The binder covers a largely helix-and-loop surface of Protein PAE0745 from Pyrobaculum aerophilum, where hydrophobic side chains lie among charged ones.

Target sequence: MFRPYSLEEGTFLVRLARAVVEKYLTTGRIEVPESVFPKLLSDNYGVFTTIESIHGDKYELRGCIGYPEGYRNTLYATVFSAIGACCQDPRFPALRREELASVIFEVSILSPLNLLEVDPRKYPEIIEVGRHGLVVKRGPYSGLLLPQVPVEECWSPEEFLMHTCIKAWLPGDCWLDKKTKLYIYEAQIFREKSPGGEVYERDLVSEFARCQR

Starting 71-residue minibinder: GRLRFRNHARNAEEAEEAQRAYREMARKLGISLELEAESPTTVLVTIRFDESQRPAVFAELKDIRLKYNIR

Co-folded model of the target and the binder:
């Protein structure tokens, strides 16, 4: 399994994402701190930051932006994905300072993308919901879905493929066309349990078991 | 064929617009549709269709989802 970071390192990244956004919302400045974890400066993994609003006992997407193939190093990718998620996601207005008490932060660390070079009809057998994320590319069209998405939606592998195609502005059966490149990857995911609270590492396999009861 | 998925709309108004779009798709294609509101902004969509209709279904879904689904 792809798990480059400890809970301590992951907690640092989640807290950093929140802190950078808070500083940005109050001062307009993006501060990249010195890291006490050398790996965050030497590694260059892809990173996504997801921000969700709490509405009663449910969480709703508030922003999700990232750098699938990295941005300088893991630390920089975390900082800039957090700013992107709060304030540069075109689906949402910029986060307001007062909303910070009502949102949770999630940081996803992505493995390198692996191109699948097999008959497309075998993709549903190879893709594992709860393990893999997907990227489709075809000419100028590209789409990515994080591995937690199909788990939260309780999708089959075929549904995961279809929705990833649509994310790329392609027909839902695009993955059957040999001109379409399909990549799989894995993610290590750290998430706040509550706004500014304890951080934990998600176990998507365990979460997905609930879809199959 | 059968598909079951969520439409996550930006707000309640767009959730209602999405539901109307799914109903129109089902009417146009003559396929089975079930909609279940899970919240003011999220609807669970279940459709059933003959496999010969899959290309038409996927074309309609692409347009509806790009317009009304934010996840």

All structures and effects on binding described here were computed by a structure prediction model, not measured in a laboratory. Each round modified the best design so far, called the parent sequence.

## Round 1

Leu3→Tyr in the binder's first strand, Phe58→Met in its second helix and Arg71→Trp at its C-terminus replaced residues without assignable contacts, since the starting design had no reliable placement. Predicted binding weakened. The variant's placement was also uncertain, leaving the result unexplained.

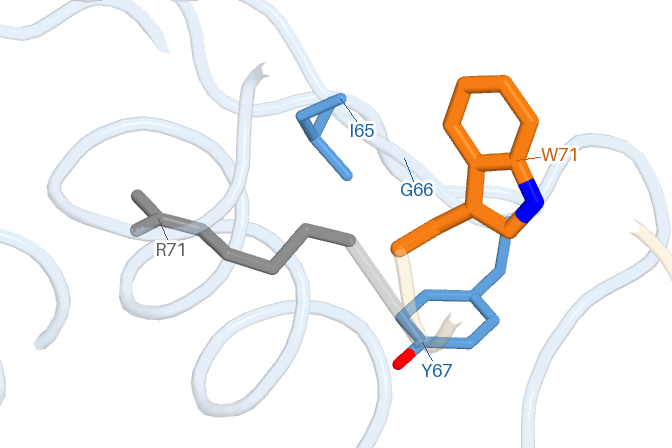
Arg71→Trp near target Ile65, Gly66 and Tyr67, with the old binder laid onto the new pose (old side chain gray, new orange, target residues blue). These views use one predicted model apiece and draw its polar contacts as dashes; the text goes by what most predictions agree on, which may be fewer bonds.

## Round 2

Phe58→Lys, Lys62→Phe and Arg65→Ser altered the starting design's second helix, whose partners were unknown. The modelled interface deteriorated, and no dependable pose emerged to show why.

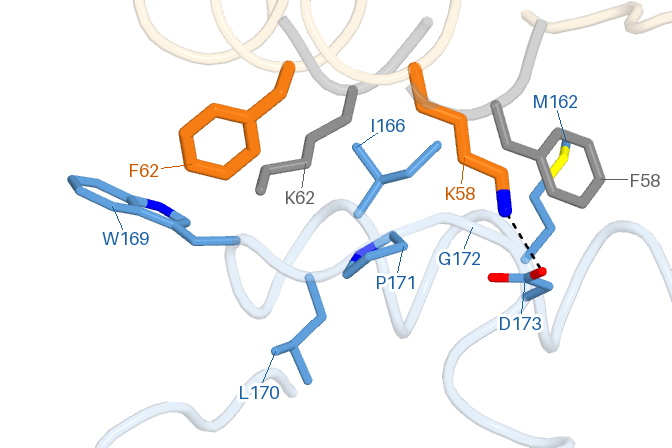
Phe58→Lys and Lys62→Phe with target Met162, Ile166 and Trp169 through Asp173.

## Round 3

Asp50→Ser, in a loop, accompanied Phe58→His, again at positions without defined contacts. Predicted binding stayed about level. The binder remained unsettled on the target, and the starting design was kept.

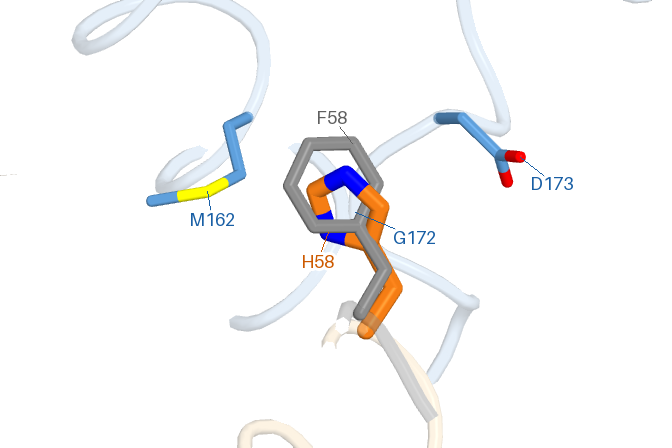
Phe58→His with target Met162, Gly172 and Asp173.

## Round 4

Phe58→His, Arg65→Leu and Leu66→Gln were combined on the second helix of the still unplaced binder. The modelled interface improved greatly, and this variant became the parent sequence.

In the now well-defined pose, His58 lay against target Met162, Gly172 and Asp173, and Leu65 against target Ile166. Gln66 touched target Ile166 and Trp169 and hydrogen-bonded to the Ile166 backbone. A hydrophobic contact beside a directional hydrogen bond plausibly anchored the helix. His58 had not sufficed in round 3, but no single change could be credited.

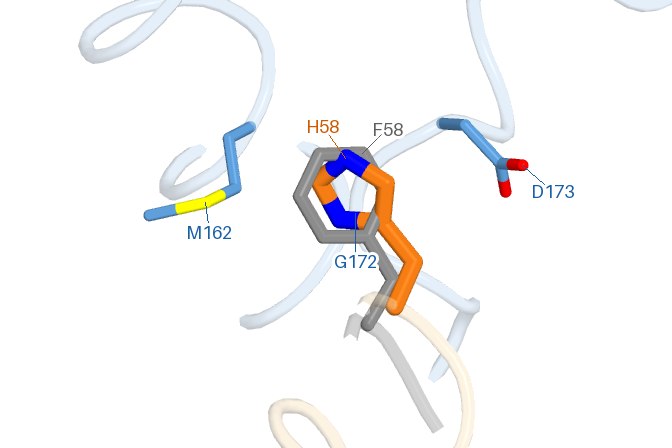
Phe58→His beside target Met162, Gly172 and Asp173.

## Round 5

His58→Val replaced the ring resting on target Met162, Gly172 and Asp173. Lys62→Met replaced a side chain that lay along target Ile166, Trp169, Leu170 and Pro171 and hydrogen-bonded to the Trp169 backbone. Together they were predicted to weaken binding sharply.

Val58 no longer reached target Met162, and Met62 kept only target Leu170 and Pro171. Valine's shortness and methionine's lack of a side-chain hydrogen-bond donor may both have contributed.

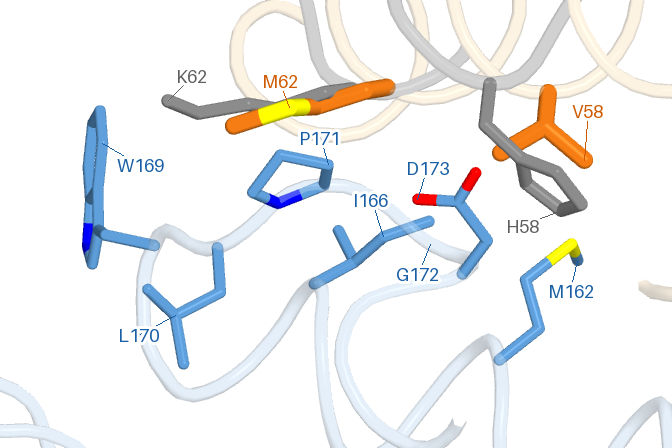
Lys62→Met and His58→Val with target Met162, Ile166 and Trp169 through Asp173.

## Round 6

Gln19→Met in the first helix and Val57→Leu in the second involved residues without consistent target contact. The modelled interface improved slightly, and both were carried forward. Neither new residue engaged the target. Elsewhere, binder Arg54 gained contact with target Asp173 while some polar contacts disappeared, so the cause was unclear.

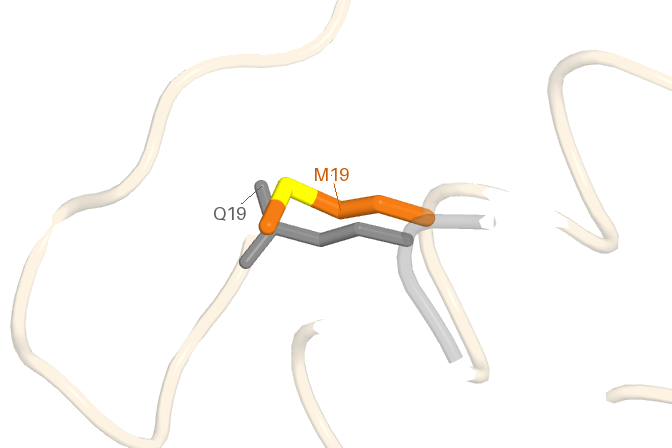
Gln19→Met, with no target residue close enough to draw.

## Round 7

Phe5→Tyr altered a first-strand residue resting on target Met162 and His163. Asn11→Thr in a loop and Thr46→Val in the third strand affected positions without lasting target contacts. Predicted binding was essentially unchanged, and the parent sequence stood. Tyr5 kept the same partners, probably because it preserves the benzene ring.

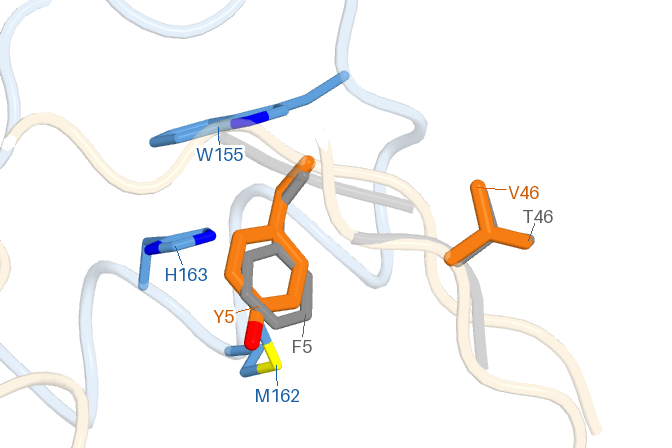
Phe5→Tyr and Thr46→Val, with target Trp155, Met162 and His163.

## Round 8

Phe5→Tyr, at the contact with target Met162 and His163, was paired with Ala37→Arg, at a second-strand position without a regular partner. The modelled interface held steady, and neither change was adopted. Tyr5 again matched phenylalanine's contacts, while Arg37 made no persistent ones.

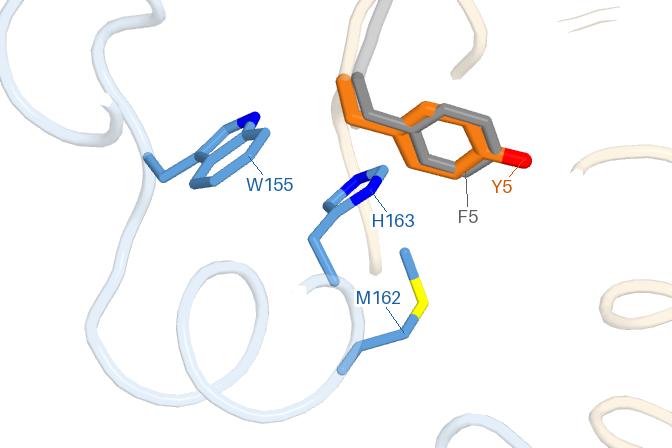
Phe5→Tyr with target Trp155, Met162 and His163.

## Round 9

Arg4→Asn, Phe5→Leu and Lys62→Val came together. The backbone of Arg4 had hydrogen-bonded to target Glu159, Phe5 had covered target Met162 and His163, and Lys62 had spanned target Ile166 and Trp169 through Pro171. The modelled interface deteriorated severely.

Asn4 only grazed target Glu159, and Leu5 scarcely met target His163. Val62 retained target Trp169 and Pro171 but lacked the hydrogen bond. The smaller side chains probably fitted less closely, although their effects were not separable.

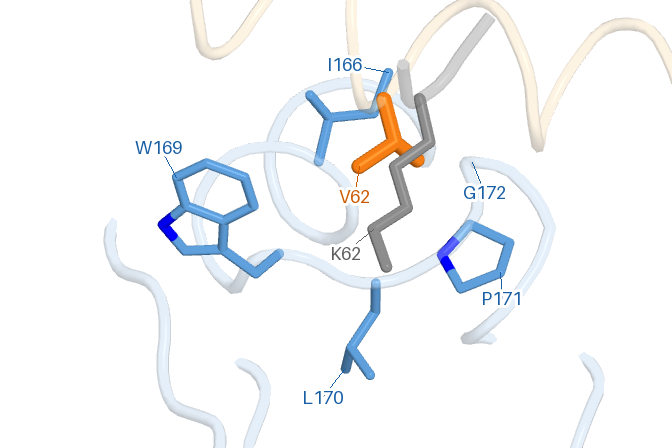
Lys62→Val with target Ile166 and Trp169 through Gly172.

## Round 10

Phe5→Tyr and Thr46→Val were joined by Phe49→Tyr in the third strand. Only Phe5 had consistently touched the target, at Met162 and His163. Binding was predicted to strengthen slightly, and all three changes entered the parent sequence.

Tyr49 hydrogen-bonded to target Glu158, while binder Arg54 switched its salt bridge from that glutamate to target Asp173. Because the other two changes had appeared in round 7 without benefit, the Tyr49 hydroxyl was the likeliest contributor, though it was never tested alone.

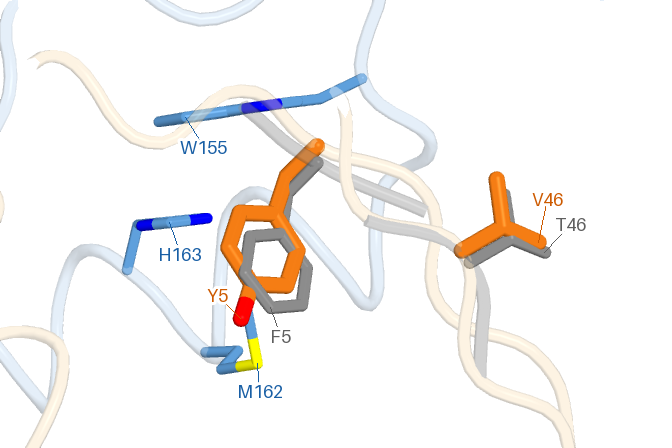
Phe5→Tyr and Thr46→Val, shown with target Trp155, Met162 and His163.

## Round 11

Tyr5→His replaced the ring on target Met162 and His163. Arg54→Tyr replaced a second-helix residue that touched target Leu176 and formed a salt bridge with target Asp173. Predicted binding weakened greatly, and the binder could no longer be placed reliably. The smaller, more polar ring at position 5, the lost charge at 54, or both could have been responsible.

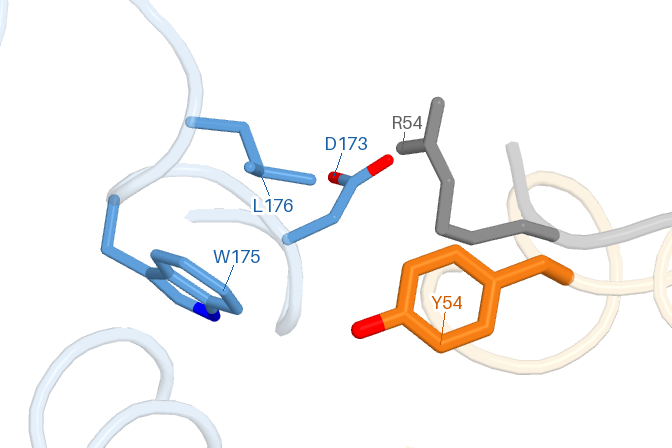
Arg54→Tyr with target Asp173, Trp175 and Leu176.

## Round 12

The changes were His8→Tyr, His58→Tyr and Gln66→Asn. His8, in the first strand, had hydrogen-bonded to target Glu153, His58 had contacted target Met162, Gly172 and Asp173, and Gln66 had engaged target Ile166 and Trp169. The modelled interface deteriorated.

Both tyrosines kept their predecessors' partners, but Asn66 lost target Ile166, and binder Lys62 lost its hydrogen bond. Asparagine, one methylene shorter than glutamine, may have been unable to reach the target backbone, although the bulkier rings could also have mattered.

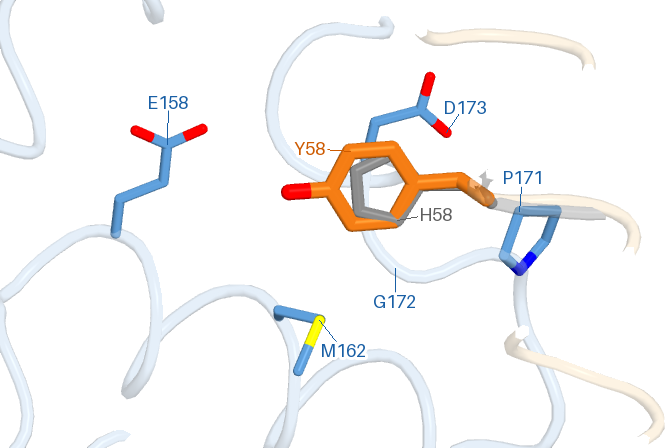
His58→Tyr with target Glu158, Met162 and Pro171 through Asp173.

## Round 13

Arg6→Lys, in the first strand, and Gln66→Phe replaced residues hydrogen-bonded to the target backbone at Glu153 and Ile166, respectively. Arg71→Phe replaced one that merely brushed target Arg91, Glu153 and Lys167. A large deterioration of the modelled interface followed.

Lys6 and Phe66 made neither hydrogen bond, with Phe66 touching only target Trp169. Phe71 gained contact with target Trp155 and His163 and a backbone hydrogen bond to target Arg91, but these apparently did not offset the losses.

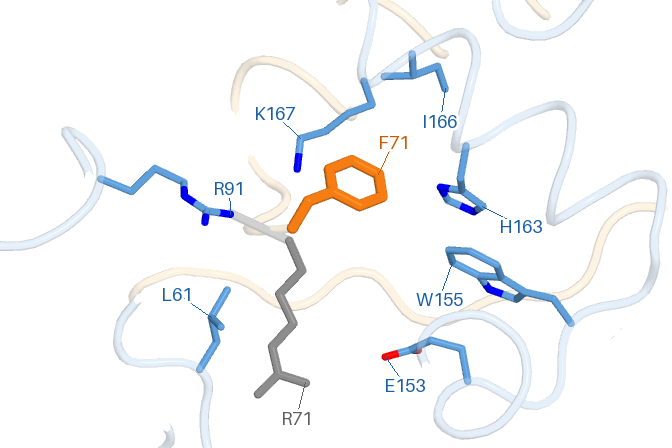
Arg71→Phe with target residues including Arg91, Glu153, Trp155, His163 and Lys167.

## Round 14

Tyr5→His and His58→Thr altered two residues bordering target Met162, the first also touching target His163 and the second target Gly172 and Asp173. The pair was predicted to weaken binding substantially, and no trustworthy pose remained. The recurrence of His5 from round 11 cast suspicion on it, although threonine's short reach might also have hurt.

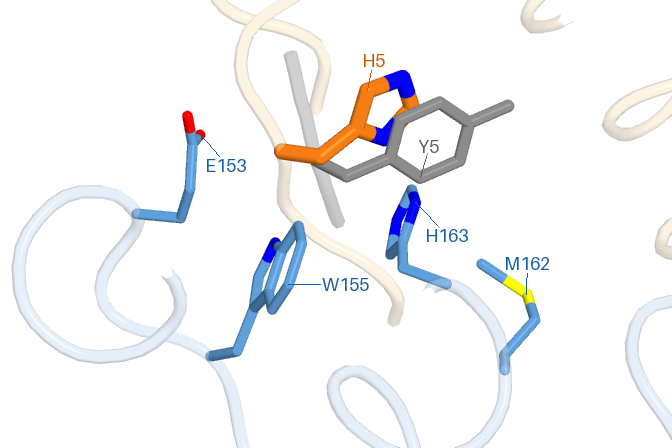
Tyr5→His with target Glu153, Trp155, Met162 and His163.

## Final design

The best design came from round 10, with a modelled interface far better than the start. It carried Phe5→Tyr, Gln19→Met, Thr46→Val, Phe49→Tyr, Val57→Leu, Phe58→His, Arg65→Leu and Leu66→Gln.

Final sequence: GRLRYRNHARNAEEAEEAMRAYREMARKLGISLELEAESPTTVLVVIRYDESQRPALHAELKDILQKYNIR

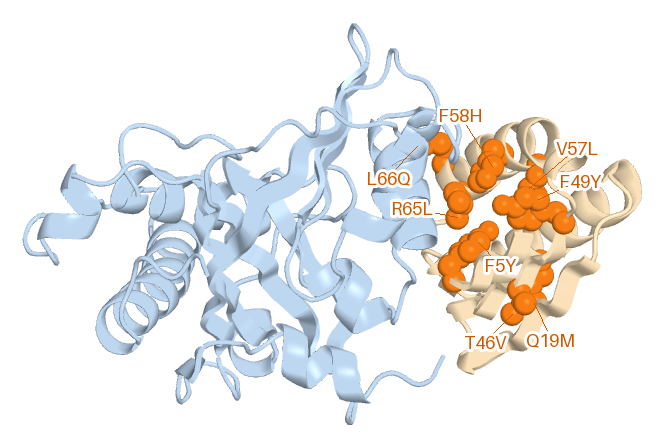
The final complex, with the target pale blue, the binder pale orange and side chains differing from the start as orange spheres.

## What the predictions favored

On the binder's second helix, the predictions favored histidine at 58 against target Met162, Gly172 and Asp173, and leucine at 65 against target His163 and Ile166. They also favored long hydrogen-bond donors, Lys62 and Gln66, which lay along hydrophobic side chains while reaching the target backbone at Trp169 and Ile166.

On the first strand, they favored phenylalanine or tyrosine at 5 over target Met162 and His163, flanked by hydrogen bonds from the Arg4 backbone to target Glu159 and from Arg6 and His8 to target Glu153. Binder Tyr49 and Arg54 supplied a hydroxyl and a positive charge for target Glu158 and Asp173.

Disfavored variants put leucine or histidine at 5, placed short branched residues at 58, or replaced Arg6, Arg54, Lys62 or Gln66. Since every round combined changes, these preferences for individual positions remain inferences.